# Substitutions in a minibinder directed at the FAD assembly factor SdhE

The binder covers a mostly helical surface of SdhE, an FAD assembly factor from a Gammaproteobacteria bacterium. A tryptophan and a neighbouring glutamate mark one end of this surface, a hydrophobic patch forms the middle, and acidic residues, an asparagine and a lysine line the other end. All structures and outcomes described here are computed, and none is measured experimentally.

Target sequence: MLNELEKKILWQCRRGLWELDAILIPFVEKCFSSLDDSEITQFRELLSYEDIELFDILVNKKEFEDKALGSMVAKIIEFQNSSLGVKN

Starting binder sequence: SEEEEYEREYERTKERMMSLMRLLIAKVNEERVEDKAYRLEVYREFFELRKLVMEEESPERKERIMDELLDAILNGSVDEVLRKIRRLKEELEQ

Predicted complex (target, then binder):
């Protein structure tokens, strides 16, 4: 079940980098309804970063300079590890 | 049908390009490329090449480009891979 904000965010998650889409889209589909308003704001701010920078942070898991968004990044990485990255 | 074959070829190319990306990431990490700007430039160039490969109509040309990229990733340094990516991009833009 998708609400209008979730549909808009899913559309914004389609970045054209397959590796990012494979992380961001499932996260929104499975976790968005459990995010509070502050977490939604953080997620939307994270999406304002350039694709290649998000790739480096989320796919390569390099250190992220923006400490205010660190908990959101960690939440996304933990979701990936629990659902898709278990076999790494 | 011709549409089904096109979709199957598209998916095979996509899967191969994703595998090449994983190999490139591994090489960049193994060589410990610590300069963030340089690392991002390498990945940016790869993604630009990938876009051109997915737009290329000739299956033979796509396969050759991907083979050359694979060879560079397996056998060269990150610097050599970056140079190869740029040359392959130039070829596809002509």
């Amino acid at each position: 079940m998708l609400n209008e904000l979730e549909k808009k965010i899913l559309w914004q998650c389609r970045r054209g980098l397959w590796e990012l889409d494979a992380i961001l889209i499932p996260f929104v589909e499975k976790c968005f309804s459990s995010l509070d308003d502050s977490e939604i704001t953080q997620f939307r701010e994270l999406l304002s970063y350039e694709d290649i920078e998000l790739f480096d942070i989320l796919v390569n898991k390099k250190e992220f300079e923006d400490k205010a968004l660190g908990s959101m990044v960690a939440k996304i990485i933990e979701f990936q590890n629990s659902s898709l990255g278990v076999k790494n | 049908s011709e549409e089904e074959e096109y979709e199957r070829e598209y998916e095979r190319t996509k899967e191969r390009m994703m595998s090449l990306m994983r190999l490139l990431i591994a090489k960049v990490n193994e060589e410990r490329v610590e300069d963030k700007a340089y690392r991002l430039e390498v990945y940016r160039e790869f993604f630009e090449l990938r876009k051109l490969v997915m737009e290329e109509e000739s299956p033979e040309r796509k396969e050759r480009i991907m083979d050359e990229l694979l060879d560079a990733i397996l056998n060269g340094s990150v610097d050599e891979v970056l140079r190869k990516i740029r040359r392959l991009k130039e070829e596809l833009e002509q």

The 94-residue binder meets SdhE through its first two helices. Each mutant is made from, and compared with, the parent, meaning the best design so far. Target residues are labelled as such, and all others belong to the binder.

## Met18 to Arg, Tyr38 to Arg, Phe47 to Ile and Arg50 to Gln

Met18 and Arg50 rest against target Trp18, and Arg50 forms a salt bridge with target Glu19. Phe47 covers target Leu17, Ile52 and Phe55, while Tyr38 has no lasting contact. Given these substitutions, binding is expected to be greatly diminished. No reliable bound arrangement emerges, possibly because hydrophobic coverage and a charge pair are disturbed together.

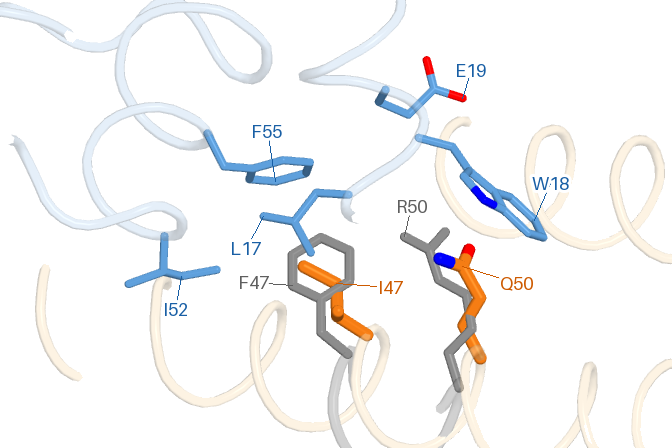
Phe47 to Ile and Arg50 to Gln, with old side chains in gray, new ones in orange, and target Leu17, Trp18, Glu19, Ile52 and Phe55 in blue. Dashes in these pictures mark polar contacts in a single prediction; some don't hold up in repeat predictions, and the text doesn't count them.

## Asn29 to Phe and Arg39 to Gln

Asn29 hydrogen-bonds to target Lys62. Arg39 lies against that similarly charged lysine and pairs with target Asp56. This mutant probably binds far less strongly. Its placement is uncertain, but losing the hydrogen bond and salt bridge may outweigh any relief of repulsion.

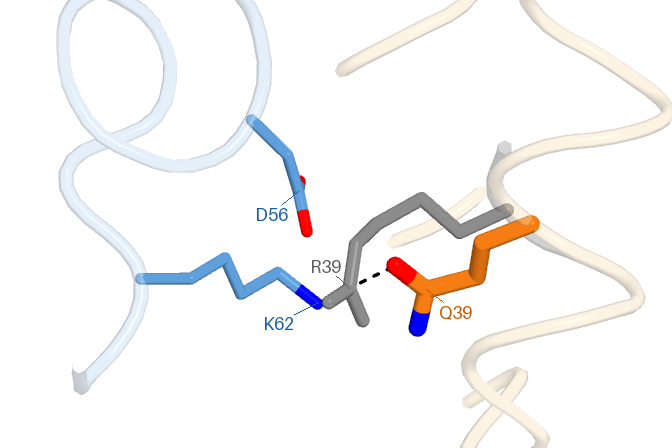
Arg39 to Gln beside target Asp56 and Lys62.

## Ile25 to Val and Glu31 to Asp

On the first helix, Ile25 touches target Phe55, and Glu31 has no regular partner on SdhE. Predicted binding is level with the parent, which is retained. Val25 still reaches the same ring, suggesting that a smaller branched side chain suffices.

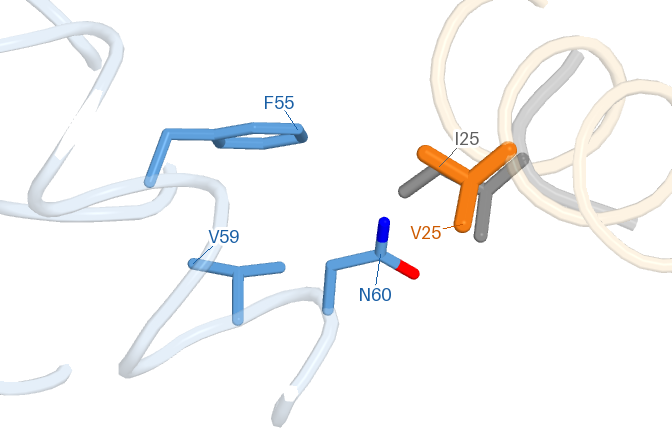
Ile25 to Val beside target Phe55, Val59 and Asn60.

## Lys36 to Phe and Arg44 to Glu

On the second helix, Lys36 forms salt bridges with target Glu53 and Glu65, and Arg44 grazes target Ile52. With both replaced, much weaker binding is expected. The complex is poorly defined. Removing positive charges and adding a negative one plausibly suits this acidic region badly.

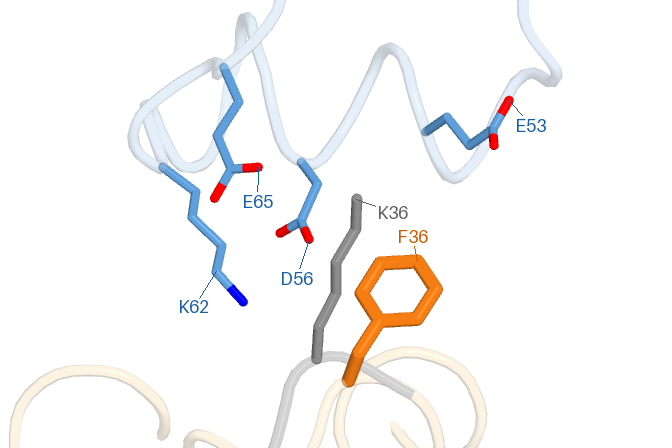
Lys36 to Phe beside target Glu53, Asp56, Lys62 and Glu65.

## Tyr10 to Phe and Glu48 to Asp

Tyr10 brushes target Trp18, whereas Glu48 makes no persistent contact. The mutant probably binds about as strongly as the parent and is not adopted. Neither new residue engages SdhE consistently, so little seems to be at stake in these conservative changes.

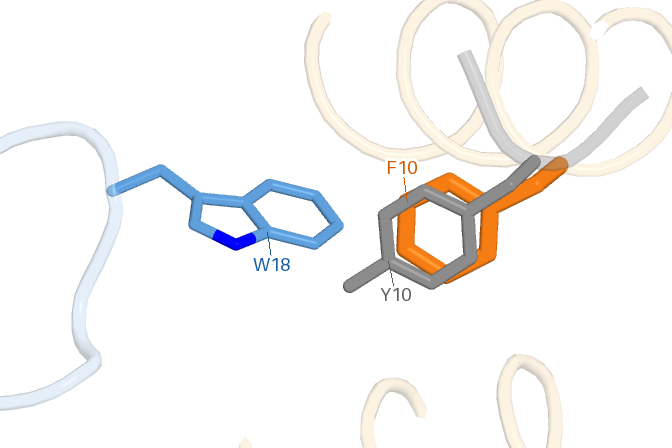
Tyr10 to Phe near target Trp18.

## Met21 to Ser, Ala26 to Glu, Met66 to Gln and Ser77 to Thr

Met21, on the first helix, lies against target Phe55, and the other three residues have no stable contact. Predicted binding rises relative to the parent, and all four substitutions are carried forward. Ser21 hydrogen-bonds to target Glu19, while the others remain unengaged. A small hydroxyl group partnering the carboxylate is a plausible explanation, although Ser21 is not tested alone.

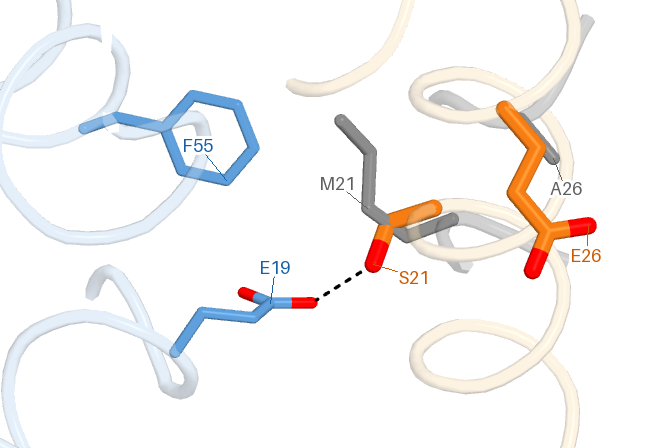
Met21 to Ser and Ala26 to Glu, with target Glu19 and Phe55.

## Arg22 to Met and Ile25 to Val

In the new parent, Arg22 lacks a regular target partner and Ile25 meets target Phe55. Given this pair, binding is expected to be essentially unaltered, and the parent stays. Met22 reaches target Val59, and Val25 touches target Phe55 and Asn60. The added contacts bring no evident benefit.

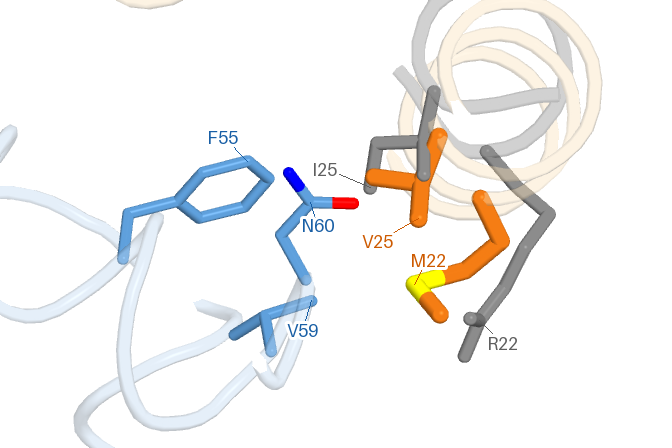
Ile25 to Val and Arg22 to Met beside target Phe55, Val59 and Asn60.

## Ile25 to Gln, Leu40 to Asp, Arg44 to Val and Arg50 to Tyr

Ile25 contacts target Phe55, Leu40 covers target Ile52 and Asp56, and Arg44 skims target Glu50 and Ile52. Arg50 engages target Trp18 and Glu19. The mutant probably binds far less strongly. It has no dependable placement, and one possible cause is that Asp40 brings negative charge close to target Asp56.

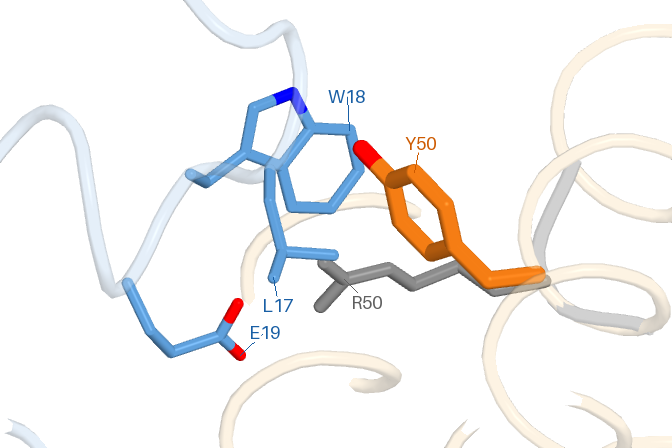
Arg50 to Tyr, superimposed on the parent's pose, with target Leu17, Trp18 and Glu19.

## Lys51 to Arg and Arg83 to Glu

Neither Lys51 on the second helix nor Arg83 on the fourth maintains contact with SdhE. Computed binding is flat, leaving the parent in place. The replacements also stay out of the interface, which may explain why even a charge reversal is tolerated.

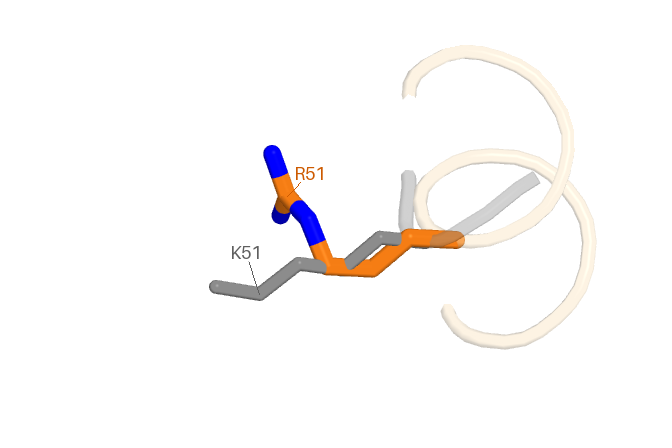
Lys51 to Arg, with no target residue close enough to draw.

## Arg22 to Met and Val28 to Ile

Arg22 and Val28 sit on the first helix without lasting target contacts. Given these substitutions, improved binding is expected, and this mutant becomes the parent.

Met22 rests on target Val59, and Ile28 just reaches target Asn60. Ile25 gains contact with both of these, and Lys36 settles against target Glu53. The charge of Arg39 is no longer close to that of target Lys62, although Tyr43 loses its packing against target Asn60 and Phe47 leaves target Ile52. Broader nonpolar coverage around target Val59 may account for the gain. Because Met22 gives no advantage alongside Val25, it cannot take the credit alone.

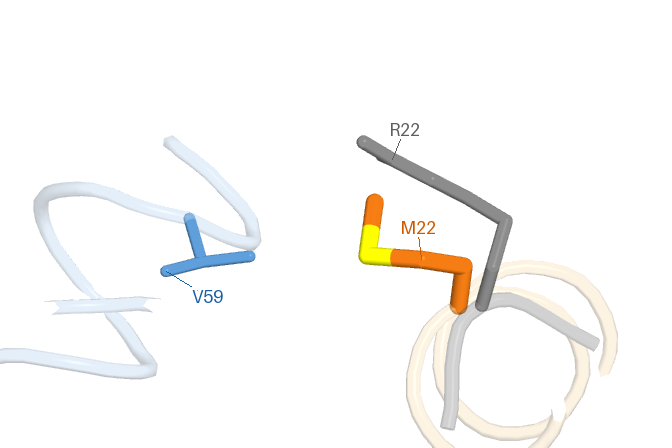
Arg22 to Met beside target Val59.

## Asn29 to Arg and Arg50 to Val

Asn29 now hydrogen-bonds to target Asn60 and Lys62, while Arg50 engages target Trp18 and Glu19. This mutant probably binds much less strongly. Arg29 bonds to target Asn60, including its backbone, and Val50 still touches target Trp18. However, the salt bridges to target Glu19 and Glu65 disappear, and Arg39 again approaches the charge of target Lys62, pointing to an electrostatic cost.

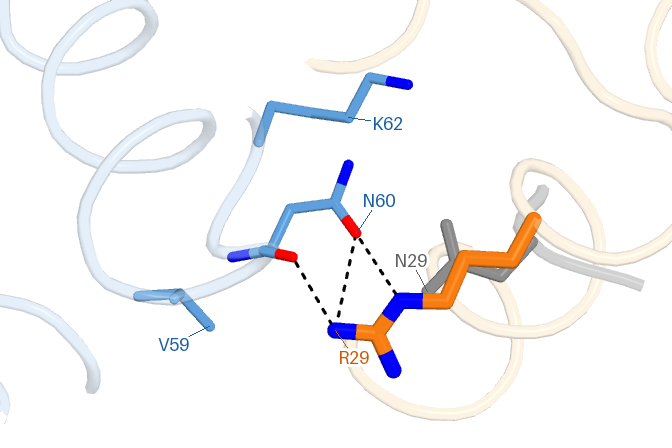
Asn29 to Arg beside target Val59, Asn60 and Lys62.

## Tyr10 to Phe and Leu74 to Glu

Tyr10 lightly touches target Trp18, and Leu74, on the third helix, has no sustained contact. Predicted binding is about level, so the parent is kept. Phe10 makes the same glancing contact and Glu74 adds none, again suggesting that the tyrosine hydroxyl is dispensable.

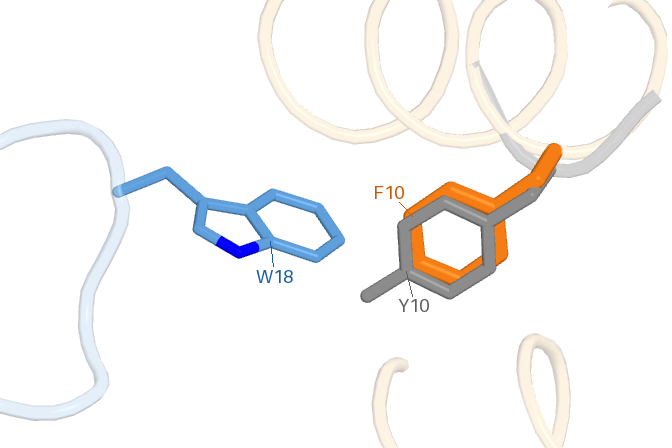
Tyr10 to Phe beside target Trp18.

## Met22 to Leu, Arg39 to His, Phe47 to Tyr and Arg50 to Gln

Met22 meets target Val59, and Phe47 covers target Leu17 and Phe55. Arg39 and Arg50 pair with target Asp56 and Glu19, respectively. With these changes, sharply diminished binding is expected. The mutant cannot be positioned reliably, perhaps because glutamine and a largely neutral histidine cannot replace the arginine salt bridges.

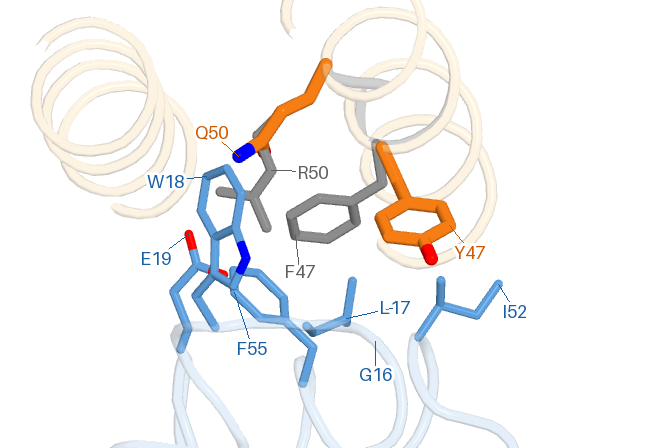
Phe47 to Tyr and Arg50 to Gln, superimposed on the parent's pose, near target Leu17, Trp18, Glu19 and Phe55.

## Tyr10 to Ser, Asn29 to Lys, Arg39 to Gln and Leu40 to Phe

Tyr10 grazes target Trp18, and Asn29 bonds to target Asn60 and Lys62. Arg39 pairs with target Asp56, which Leu40 covers along with target Ile52. The mutant probably binds far less strongly. Phe40 extends to target Glu53 and Gln39 bonds to target Lys62, but Ser10 is disengaged, Lys29 only brushes target Asn60, and Ile25 leaves target Val59. The new contacts apparently cannot offset these losses and the broken salt bridges to target Asp56 and Glu53.

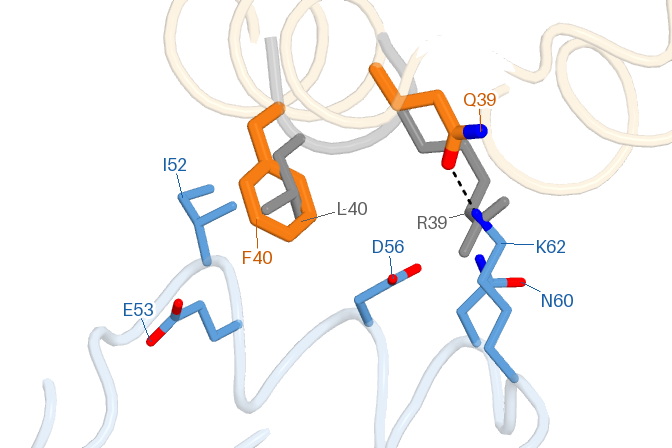
Leu40 to Phe and Arg39 to Gln near target Ile52, Glu53, Asp56 and Lys62.

## Tyr10 to Asn, Tyr43 to Leu, Phe47 to Trp and Arg50 to Tyr

Tyr43 and Phe47 cover the patch around target Phe55, with Tyr43 also hydrogen-bonding to target Asp56 and Asn60. Tyr10 skims target Trp18, and Arg50 pairs with target Glu19. Predicted binding falls far below the parent. No trustworthy complex results. Leucine lacks the tyrosine hydroxyl, and tryptophan may crowd the patch.

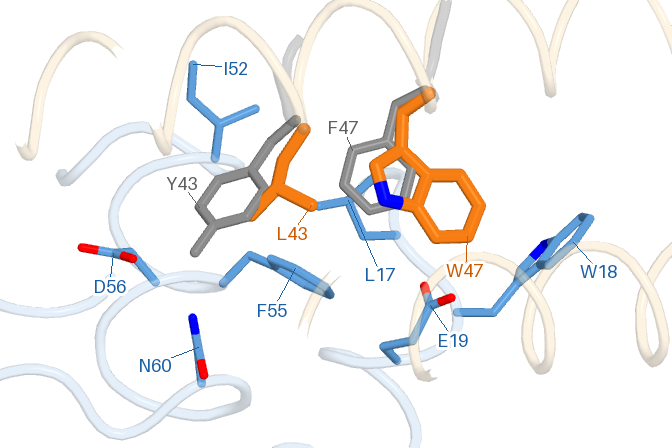
Tyr43 to Leu and Phe47 to Trp, superimposed on the parent's pose, near target Leu17, Ile52, Phe55, Asp56 and Asn60.

## Ser21 to Val, Asn29 to Gln, Tyr43 to Phe and Phe47 to Tyr

Ser21, Asn29 and Tyr43 together hydrogen-bond to target Glu19, Asp56, Asn60 and Lys62, while Phe47 touches target Leu17 and Phe55. Given these substitutions, greatly reduced binding is expected. The bound geometry is unresolved, but hydroxyl placement may matter, since the mutant removes hydroxyls with polar partners and adds one at a nonpolar contact.

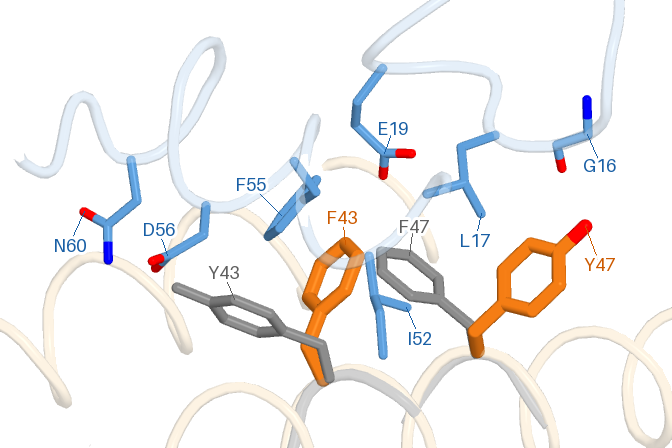
Tyr43 to Phe and Phe47 to Tyr, superimposed on the parent's pose, near target Leu17, Phe55, Asp56 and Asn60.

## Ile25 to Phe, Asn29 to Arg, Leu40 to Met and Arg50 to Gln

Ile25 spans target Phe55, Val59 and Asn60, and Asn29 bonds to target Asn60 and Lys62. Leu40 covers target Ile52 and Asp56, and Arg50 pairs with target Glu19. This mutant probably binds much more weakly. Its orientation is unclear, with added bulk and the missing charge at position 50 both possible causes.

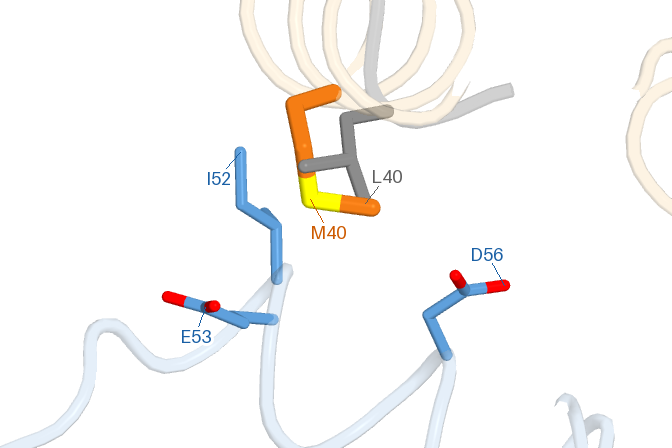
Leu40 to Met beside target Ile52, Glu53 and Asp56.

## Lys14 to His, Leu40 to Trp, Phe47 to Arg and Arg50 to Ala

Lys14 and Arg50 lie against target Trp18, Leu40 against target Ile52 and Asp56, and Phe47 against target Leu17 and Phe55. Computed binding drops steeply relative to the parent. No convincing placement is found. Arg47 would put charge on a hydrophobic patch, and Ala50 cannot pair with target Glu19, either of which may contribute.

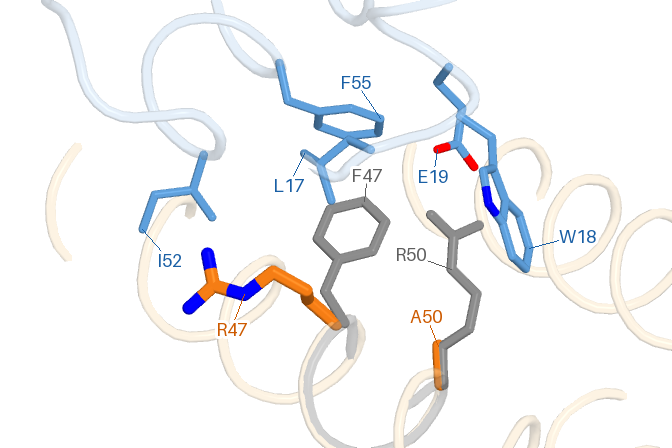
Phe47 to Arg and Arg50 to Ala, superimposed on the parent's pose, near target Leu17, Trp18, Glu19 and Phe55.

## Lys14 to Gln, Met18 to Leu, Leu40 to Arg and Met54 to Phe

Lys14, Met18 and Met54 gather around target Trp18, and Leu40 rests on target Ile52 and Asp56. With all four replaced, greatly diminished binding is expected. The tryptophan contacts persist and Phe47 regains target Ile52, but Met22 leaves target Val59. Arg40 lies against target Ile52 and Glu53, while Lys36 loses its packing and salt bridge with that glutamate, suggesting that the arginine displaces it.

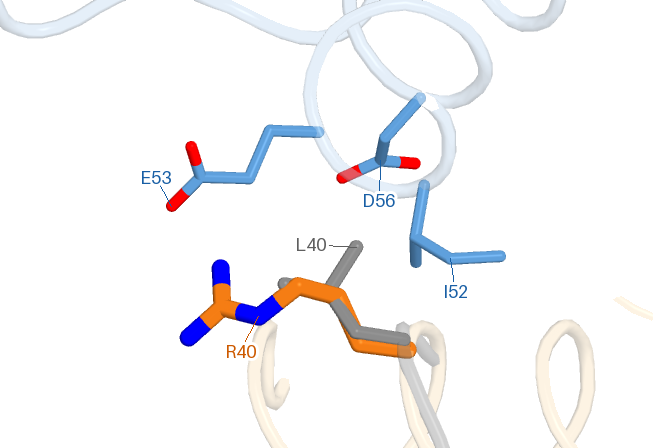
Leu40 to Arg beside target Ile52, Glu53 and Asp56.

## The final design and the preferences of SdhE

The best design carries Met21 to Ser, Arg22 to Met, Ala26 to Glu, Val28 to Ile, Met66 to Gln and Ser77 to Thr. It is predicted to bind far better than the starting binder, with a confidently modelled interface.

Final binder sequence: SEEEEYEREYERTKERMMSLSMLLIEKINEERVEDKAYRLEVYREFFELRKLVMEEESPERKERIQDELLDAILNGTVDEVLRKIRRLKEELEQ

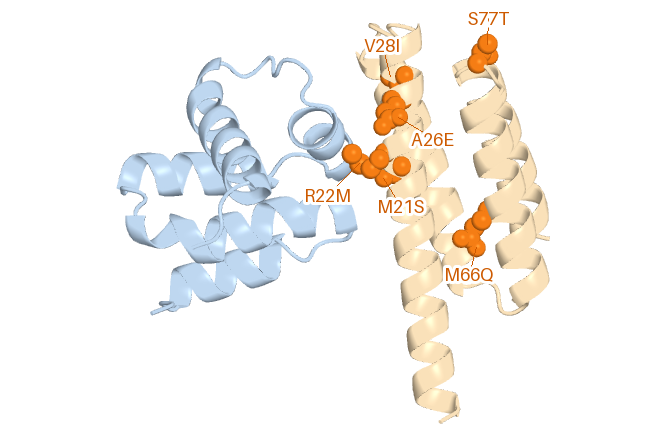
The final complex, with the target in pale blue, the binder in pale orange and side chains that differ from the start as orange spheres.

Every mutant combines substitutions, so preferences at single positions are inferences. At the centre, the predictions favor Leu40, Tyr43 and Phe47 over target Leu17, Ile52 and Phe55, with the tyrosine also hydrogen-bonding to target Asp56 and Asn60. Met22 and a branched aliphatic residue at position 25 extend this coverage toward target Val59, and long side chains at positions 14, 18, 50 and 54 surround target Trp18.

Around this core, the predictions favor specifically paired polar groups: Arg50 and Ser21 for target Glu19, Arg39 for target Asp56, Lys36 for target Glu53 and Glu65, and Asn29 for target Asn60 and Lys62. They tolerate several changes outside the interface. They disfavor combinations that remove the salt bridges, strip hydrogen-bonding hydroxyls, or put charge or extra bulk at positions 40 and 47.